# Nanobody mutations at the surface of a glucose transporter subunit

A histidine set in a strand, near leucine and isoleucine side chains, marks the site examined here, and nearby loops add further histidines, a methionine and acidic residues. The target is PTS glucose transporter subunit IIA from Paenibacillus psychroresistens, possibly a single domain of it, and the binder is a nanobody. All structures and binding outcomes below are computed predictions, not measurements.

Target sequence: MGMKQTIAIASPLSGEVIRLEQVPDQAFALKHMGDGVAIIPTNGRLLAPFDGIVLHLVSTKHAIIIQHASGLQLLVHFGLNTVGLQGDGFIAHVANGDQVSAGQLMMEIDLEYIQSLGYSTWTPIVVANEDYRVEIDSDYKTVLAGDSGMMNVVLPV

Starting nanobody: QVQLVESGGRLVQTGGSLRLSCAASGDISSIAEMGWFRQAPGKEREFVAAIRLRSGRTYYADSVAGRFTISRDNAKNTVALQMNSLKPEDTAIYYCAAESLGNAIQLEPYWGQGTQVTVSS

Numbering is sequential along each chain rather than by an antibody scheme. Every mutation is in the binder, and each design is made from and compared with the running best.

## 1. Position 102

G to A at position 102, in CDR3, is predicted to weaken binding sharply. The glycine has no lasting contact with the target, and the alanine variant cannot be placed reliably. The contacts offer no explanation, and the starting design remains the running best.

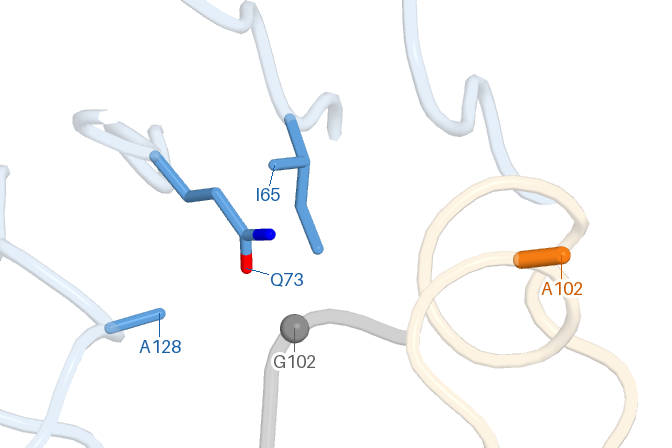
G to A at position 102, overlaid on the earlier pose near target I65, Q73 and A128, with the old side chain gray, the new one orange and target residues blue. The close-ups each come from a single predicted structure, whose polar contacts are dashed; the text goes by what most predictions agree on, which may be fewer bonds.

## 2. Position 107

With L to N at position 107, in CDR3, the modelled interface deteriorates severely. The leucine rests against target M33, A63 and L75, whereas the asparagine variant finds no dependable binding mode. A polar amide probably suits this hydrophobic patch poorly.

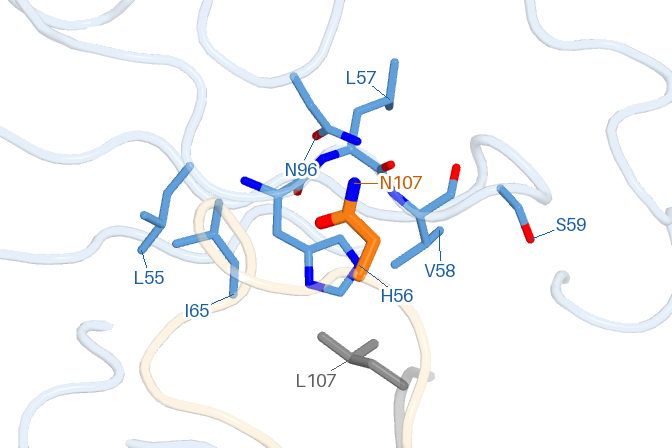
L to N at position 107, overlaid on the earlier pose near target H56, V58 and I65.

## 3. Position 99

E to S at position 99, in CDR3, is predicted to boost binding greatly and becomes the running best. The glutamate only grazes target H56, and the serine makes no persistent target contact. No new contact accounts for the gain, though shedding a poorly partnered charge may help.

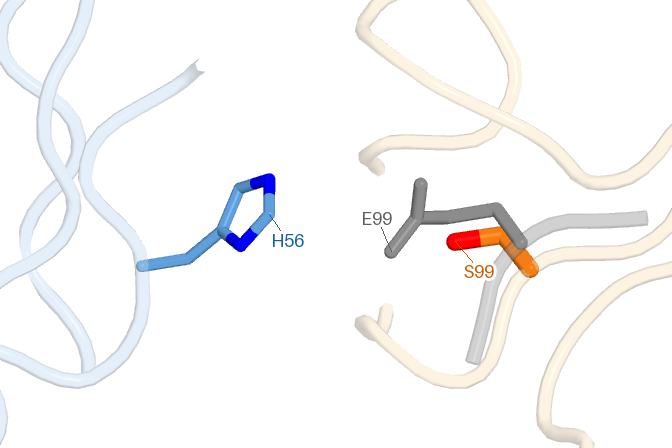
E to S at position 99, with target H56.

## 4. Position 108

E to I at position 108, in CDR3, comes out behind in the prediction. The glutamate hydrogen-bonds to target H56 and to the side chain and backbone of S59, and lies against V58. Isoleucine only leans on H56, so the lost polar bonds are the likely cost.

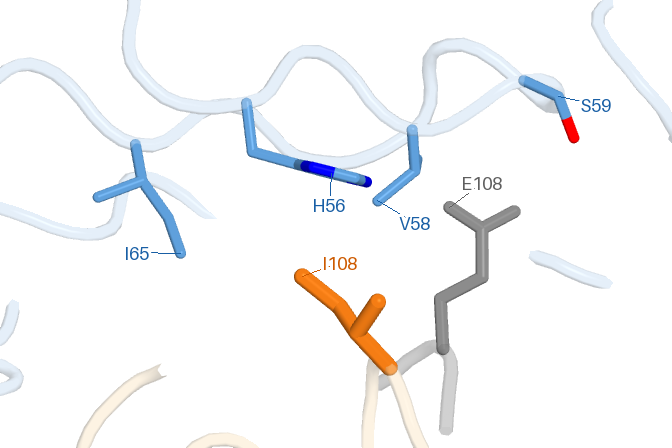
E to I at position 108, with target H56, V58 and S59.

## 5. Position 107

L to V at position 107 is predicted to diminish binding. In the running best, leucine touches target V58 and A63, while valine touches V58 and L75. Valine is still hydrophobic, but its shorter, beta-branched shape may fill the patch less well.

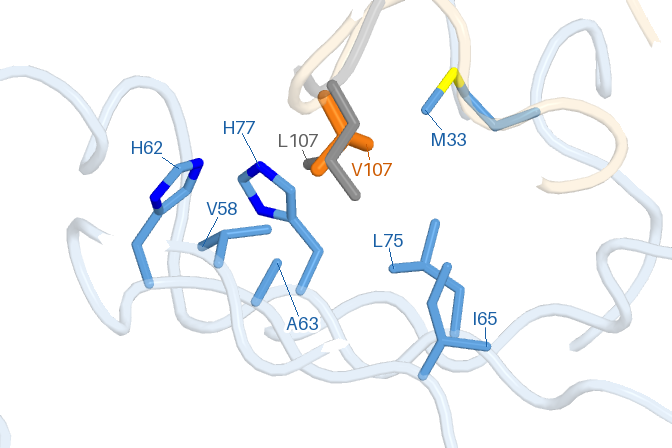
L to V at position 107, with target V58, A63 and L75.

## 6. Position 55

The modelled interface deteriorates with S to G at position 55, in CDR2. The serine hydrogen-bonds to target E130, and glycine keeps no regular contact. The hydroxyl seems a useful partner for that carboxylate.

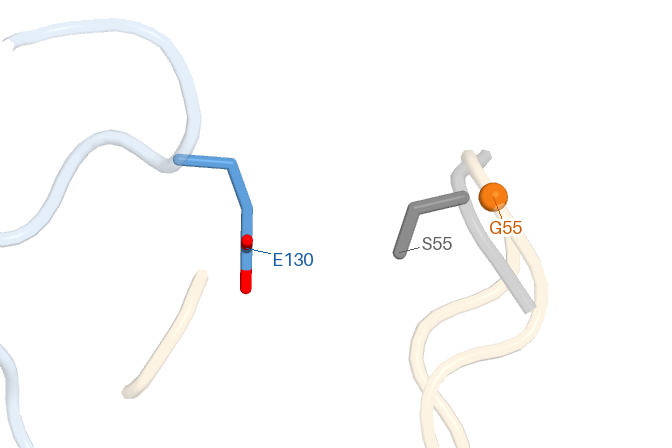
S to G at position 55, with target E130.

## 7. Positions 33 and 101

Together, E to A at position 33 in CDR1 and L to F at position 101 in CDR3 are predicted to strengthen binding, and both enter the running best. Position 33 has no stable target contact before or after. Phenylalanine keeps the leucine's contacts with target L55, H56 and I65 and also reaches Q73.

Alongside, binder G102 gains a backbone hydrogen bond with target A128, while binder N103 meets target G34 and bonds to the backbone of N129. The larger ring may seat the loop better, but neither mutation can be credited alone.

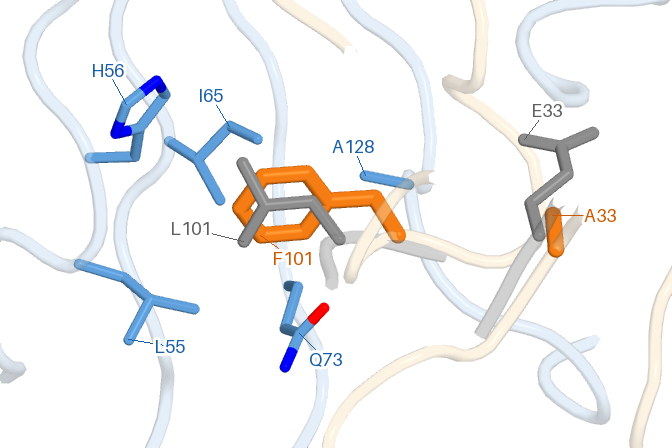
L to F at position 101, made with E to A at position 33, beside target L55, H56, I65 and Q73.

## 8. Position 102

G to A at position 102, now made in the updated running best, comes out ahead in the prediction and is carried forward. Alanine retains the backbone bond with target A128 and adds contact with E130. Binder E108 settles against target H56 and S59, while binder N103, Q106 and L107 lose their links to target N129, M33 and I65, respectively.

The contrast with design 1 suggests that the intervening mutations have positioned the loop to accommodate a methyl group.

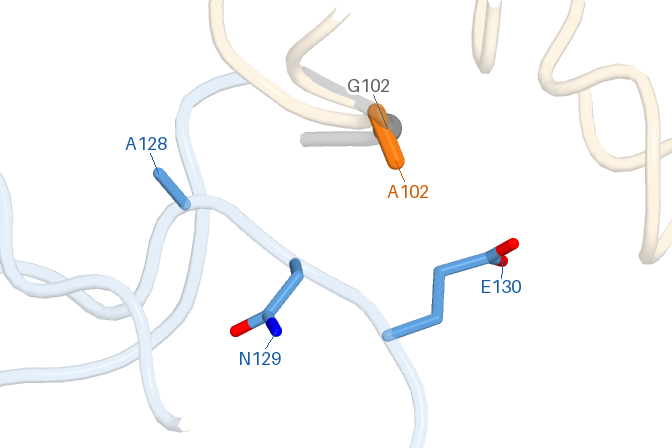
G to A at position 102, with target A128, N129 and E130.

## 9. Position 59

Y to W at position 59, in CDR2, leaves predicted binding about the same. Both rings lie against target H32, and the larger one finds no further partner. The running best keeps tyrosine.

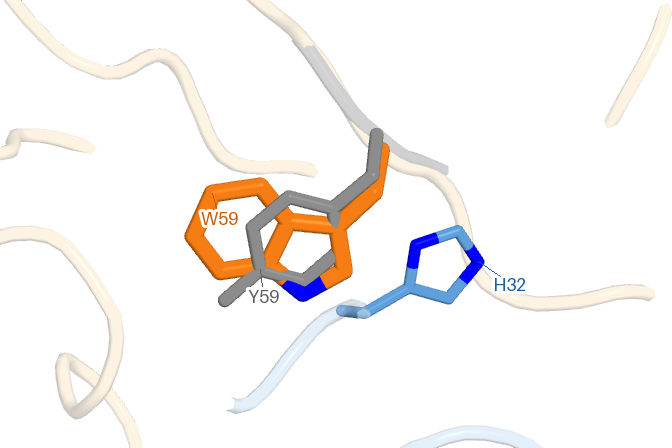
Y to W at position 59, with target H32.

## 10. Position 102

A to P at position 102 is predicted to diminish binding greatly. Proline touches target N129 and E130 but loses the backbone bond with A128, plausibly because it has no amide hydrogen to donate. Binder E108 also loses its close fit against target H56. Regained contacts from binder D62 to target Q26 and binder Q106 to target M33 do not appear to compensate.

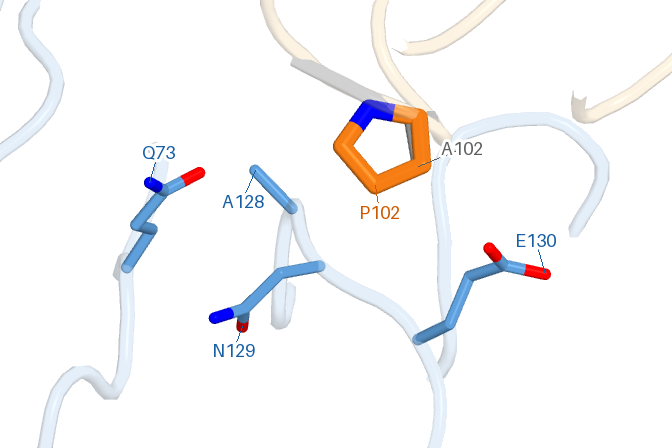
A to P at position 102, with target A128, N129 and E130.

## 11. Positions 107 and 108

Combining L to Y at position 107 with E to N at position 108 puts the design far behind in the prediction. Tyrosine keeps the leucine's contacts with target V58, A63 and L75 and adds M33 and H77. Asparagine touches only target H56, giving up the glutamate's hydrogen bonds to H56 and S59.

Binder A102 loses its bond with target A128, although binder N103 and Q106 regain target N129 and M33. Lost hydrogen bonds may outweigh the broader contact, but the mutations' effects cannot be separated.

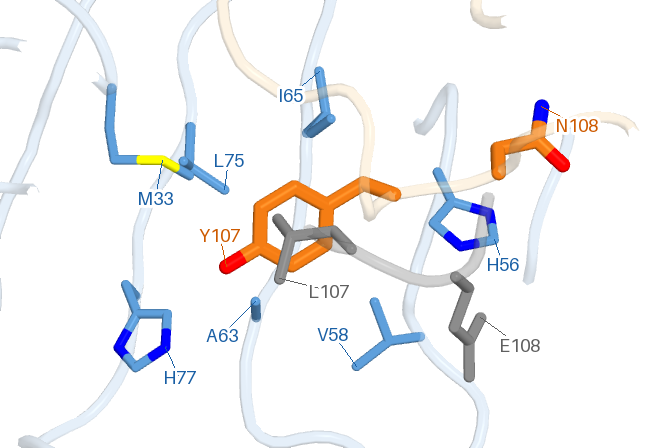
L to Y at position 107 and E to N at position 108, with target M33, H56, V58, L75 and H77.

## 12. Position 107

The modelled interface deteriorates drastically with L to P at position 107. Leucine covers target V58, A63 and L75, while the proline variant has no trustworthy placement. Proline probably lacks the reach for this patch and may also distort CDR3.

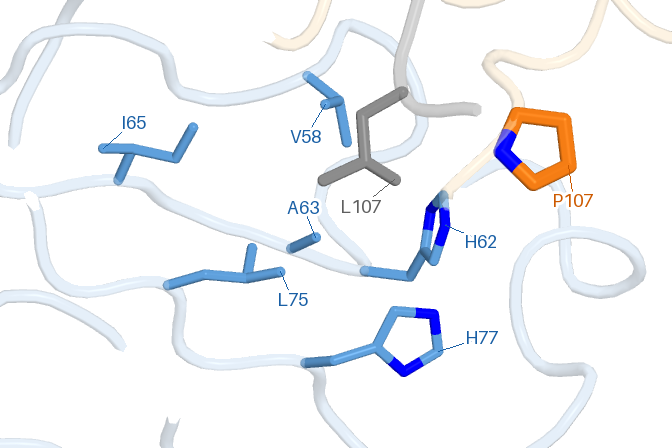
L to P at position 107, with target V58, A63 and L75.

## 13. Position 59

Predicted binding holds roughly steady with Y to H at position 59, and the running best is unchanged. Histidine sits against target H32 as tyrosine does, suggesting that a smaller ring is enough.

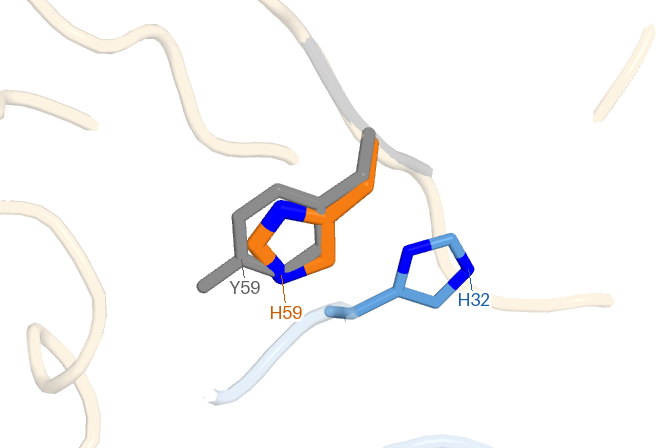
Y to H at position 59, with target H32.

## 14. Position 59

Y to G at position 59 is predicted to weaken binding markedly. Contact with target H32 disappears along with the side chain. Since tyrosine, tryptophan and histidine fare alike, having a ring here seems to matter more than which ring it is.

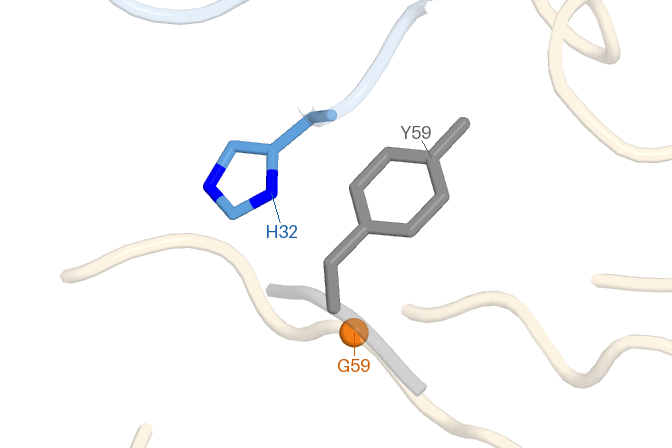
Y to G at position 59, with target H32.

## 15. Position 52

R to M at position 52, in CDR2, comes out far behind in the prediction. Methionine still lies along target E130 but cannot reproduce the arginine's hydrogen bond to the backbone of H32. Binder E108 also fits less closely against target H56. Arginine's donor groups, and perhaps its positive charge near an acidic loop, appear important.

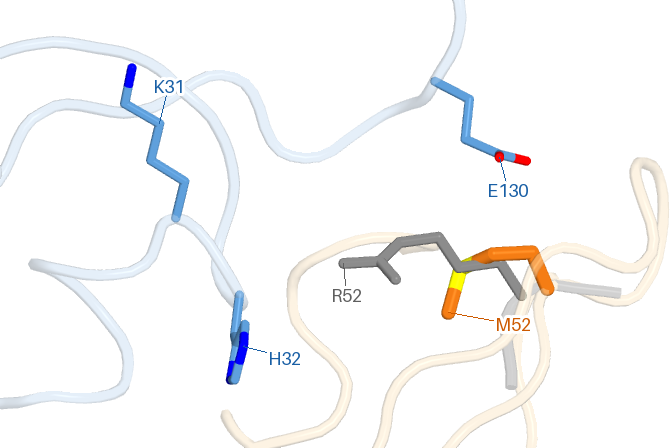
R to M at position 52, with target K31, H32 and E130.

## 16. Position 101

With F to T at position 101, the modelled interface deteriorates substantially. Threonine retains target I65 and touches A128, but loses L55, H56 and Q73. It is probably too small and polar for a surface that leucine and phenylalanine cover more broadly.

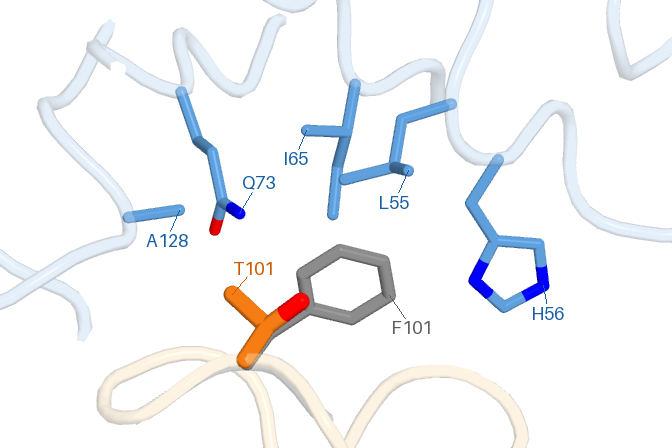
F to T at position 101, with target L55, H56, I65, Q73 and A128.

## 17. Positions 59 and 103

Y to F at position 59, paired with N to A at position 103 in CDR3, is predicted to diminish binding strongly. Phenylalanine preserves the contact with target H32. Alanine keeps target M33 and A128, including the backbone bond, but loses G34 and the asparagine's hydrogen bond to the V127 backbone.

Binder A102 also loses its bond with target A128, while binder R52 gains a salt bridge with target E130 and binder L107 touches target M33. Because other rings are tolerated at position 59, losing the asparagine is the likelier cause, though it is not tested alone.

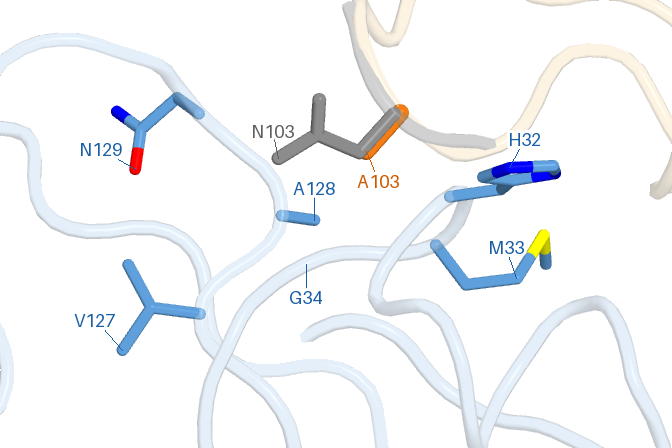
N to A at position 103, with target M33, G34, V127 and A128.

## The final design

Design 8 is the overall best, far ahead of the start in the prediction and with a confidently modelled interface. It carries E to A at position 33, E to S at position 99, L to F at position 101 and G to A at position 102.

Final nanobody: QVQLVESGGRLVQTGGSLRLSCAASGDISSIAAMGWFRQAPGKEREFVAAIRLRSGRTYYADSVAGRFTISRDNAKNTVALQMNSLKPEDTAIYYCAASSFANAIQLEPYWGQGTQVTVSS

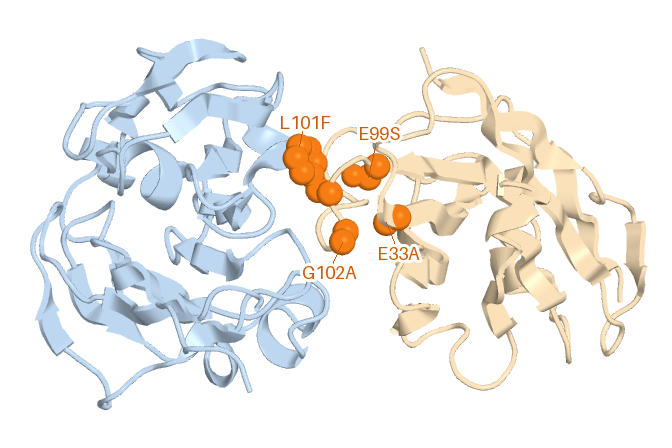
The final complex, with the target pale blue, the binder pale orange and side chains that differ from the start as orange spheres.

## What this target wants from a binder

In CDR3, the predictions favor a large hydrophobic side chain at position 101, over target L55, H56 and I65, and leucine at 107, against target V58, A63 and L75. They favor glutamate at 108 for hydrogen bonds to target H56 and S59, and serine over glutamate at 99. Positions 102 and 103 bond to the target backbone at V127 and A128. Asparagine appears to suit 103, while alanine helps at 102 only in the already mutated background.

In CDR2, they favor arginine at 52 and serine at 55 beside target E130, and a ring at 59 against target H32. Binder R54 forms a modelled salt bridge with target D131, but is never varied.

The predictions disfavor proline at 102 or 107, small or polar replacements at 101 and 107, glycine at 55 or 59, and hydrophobic substitutes that give up the hydrogen bonds at 52 or 108.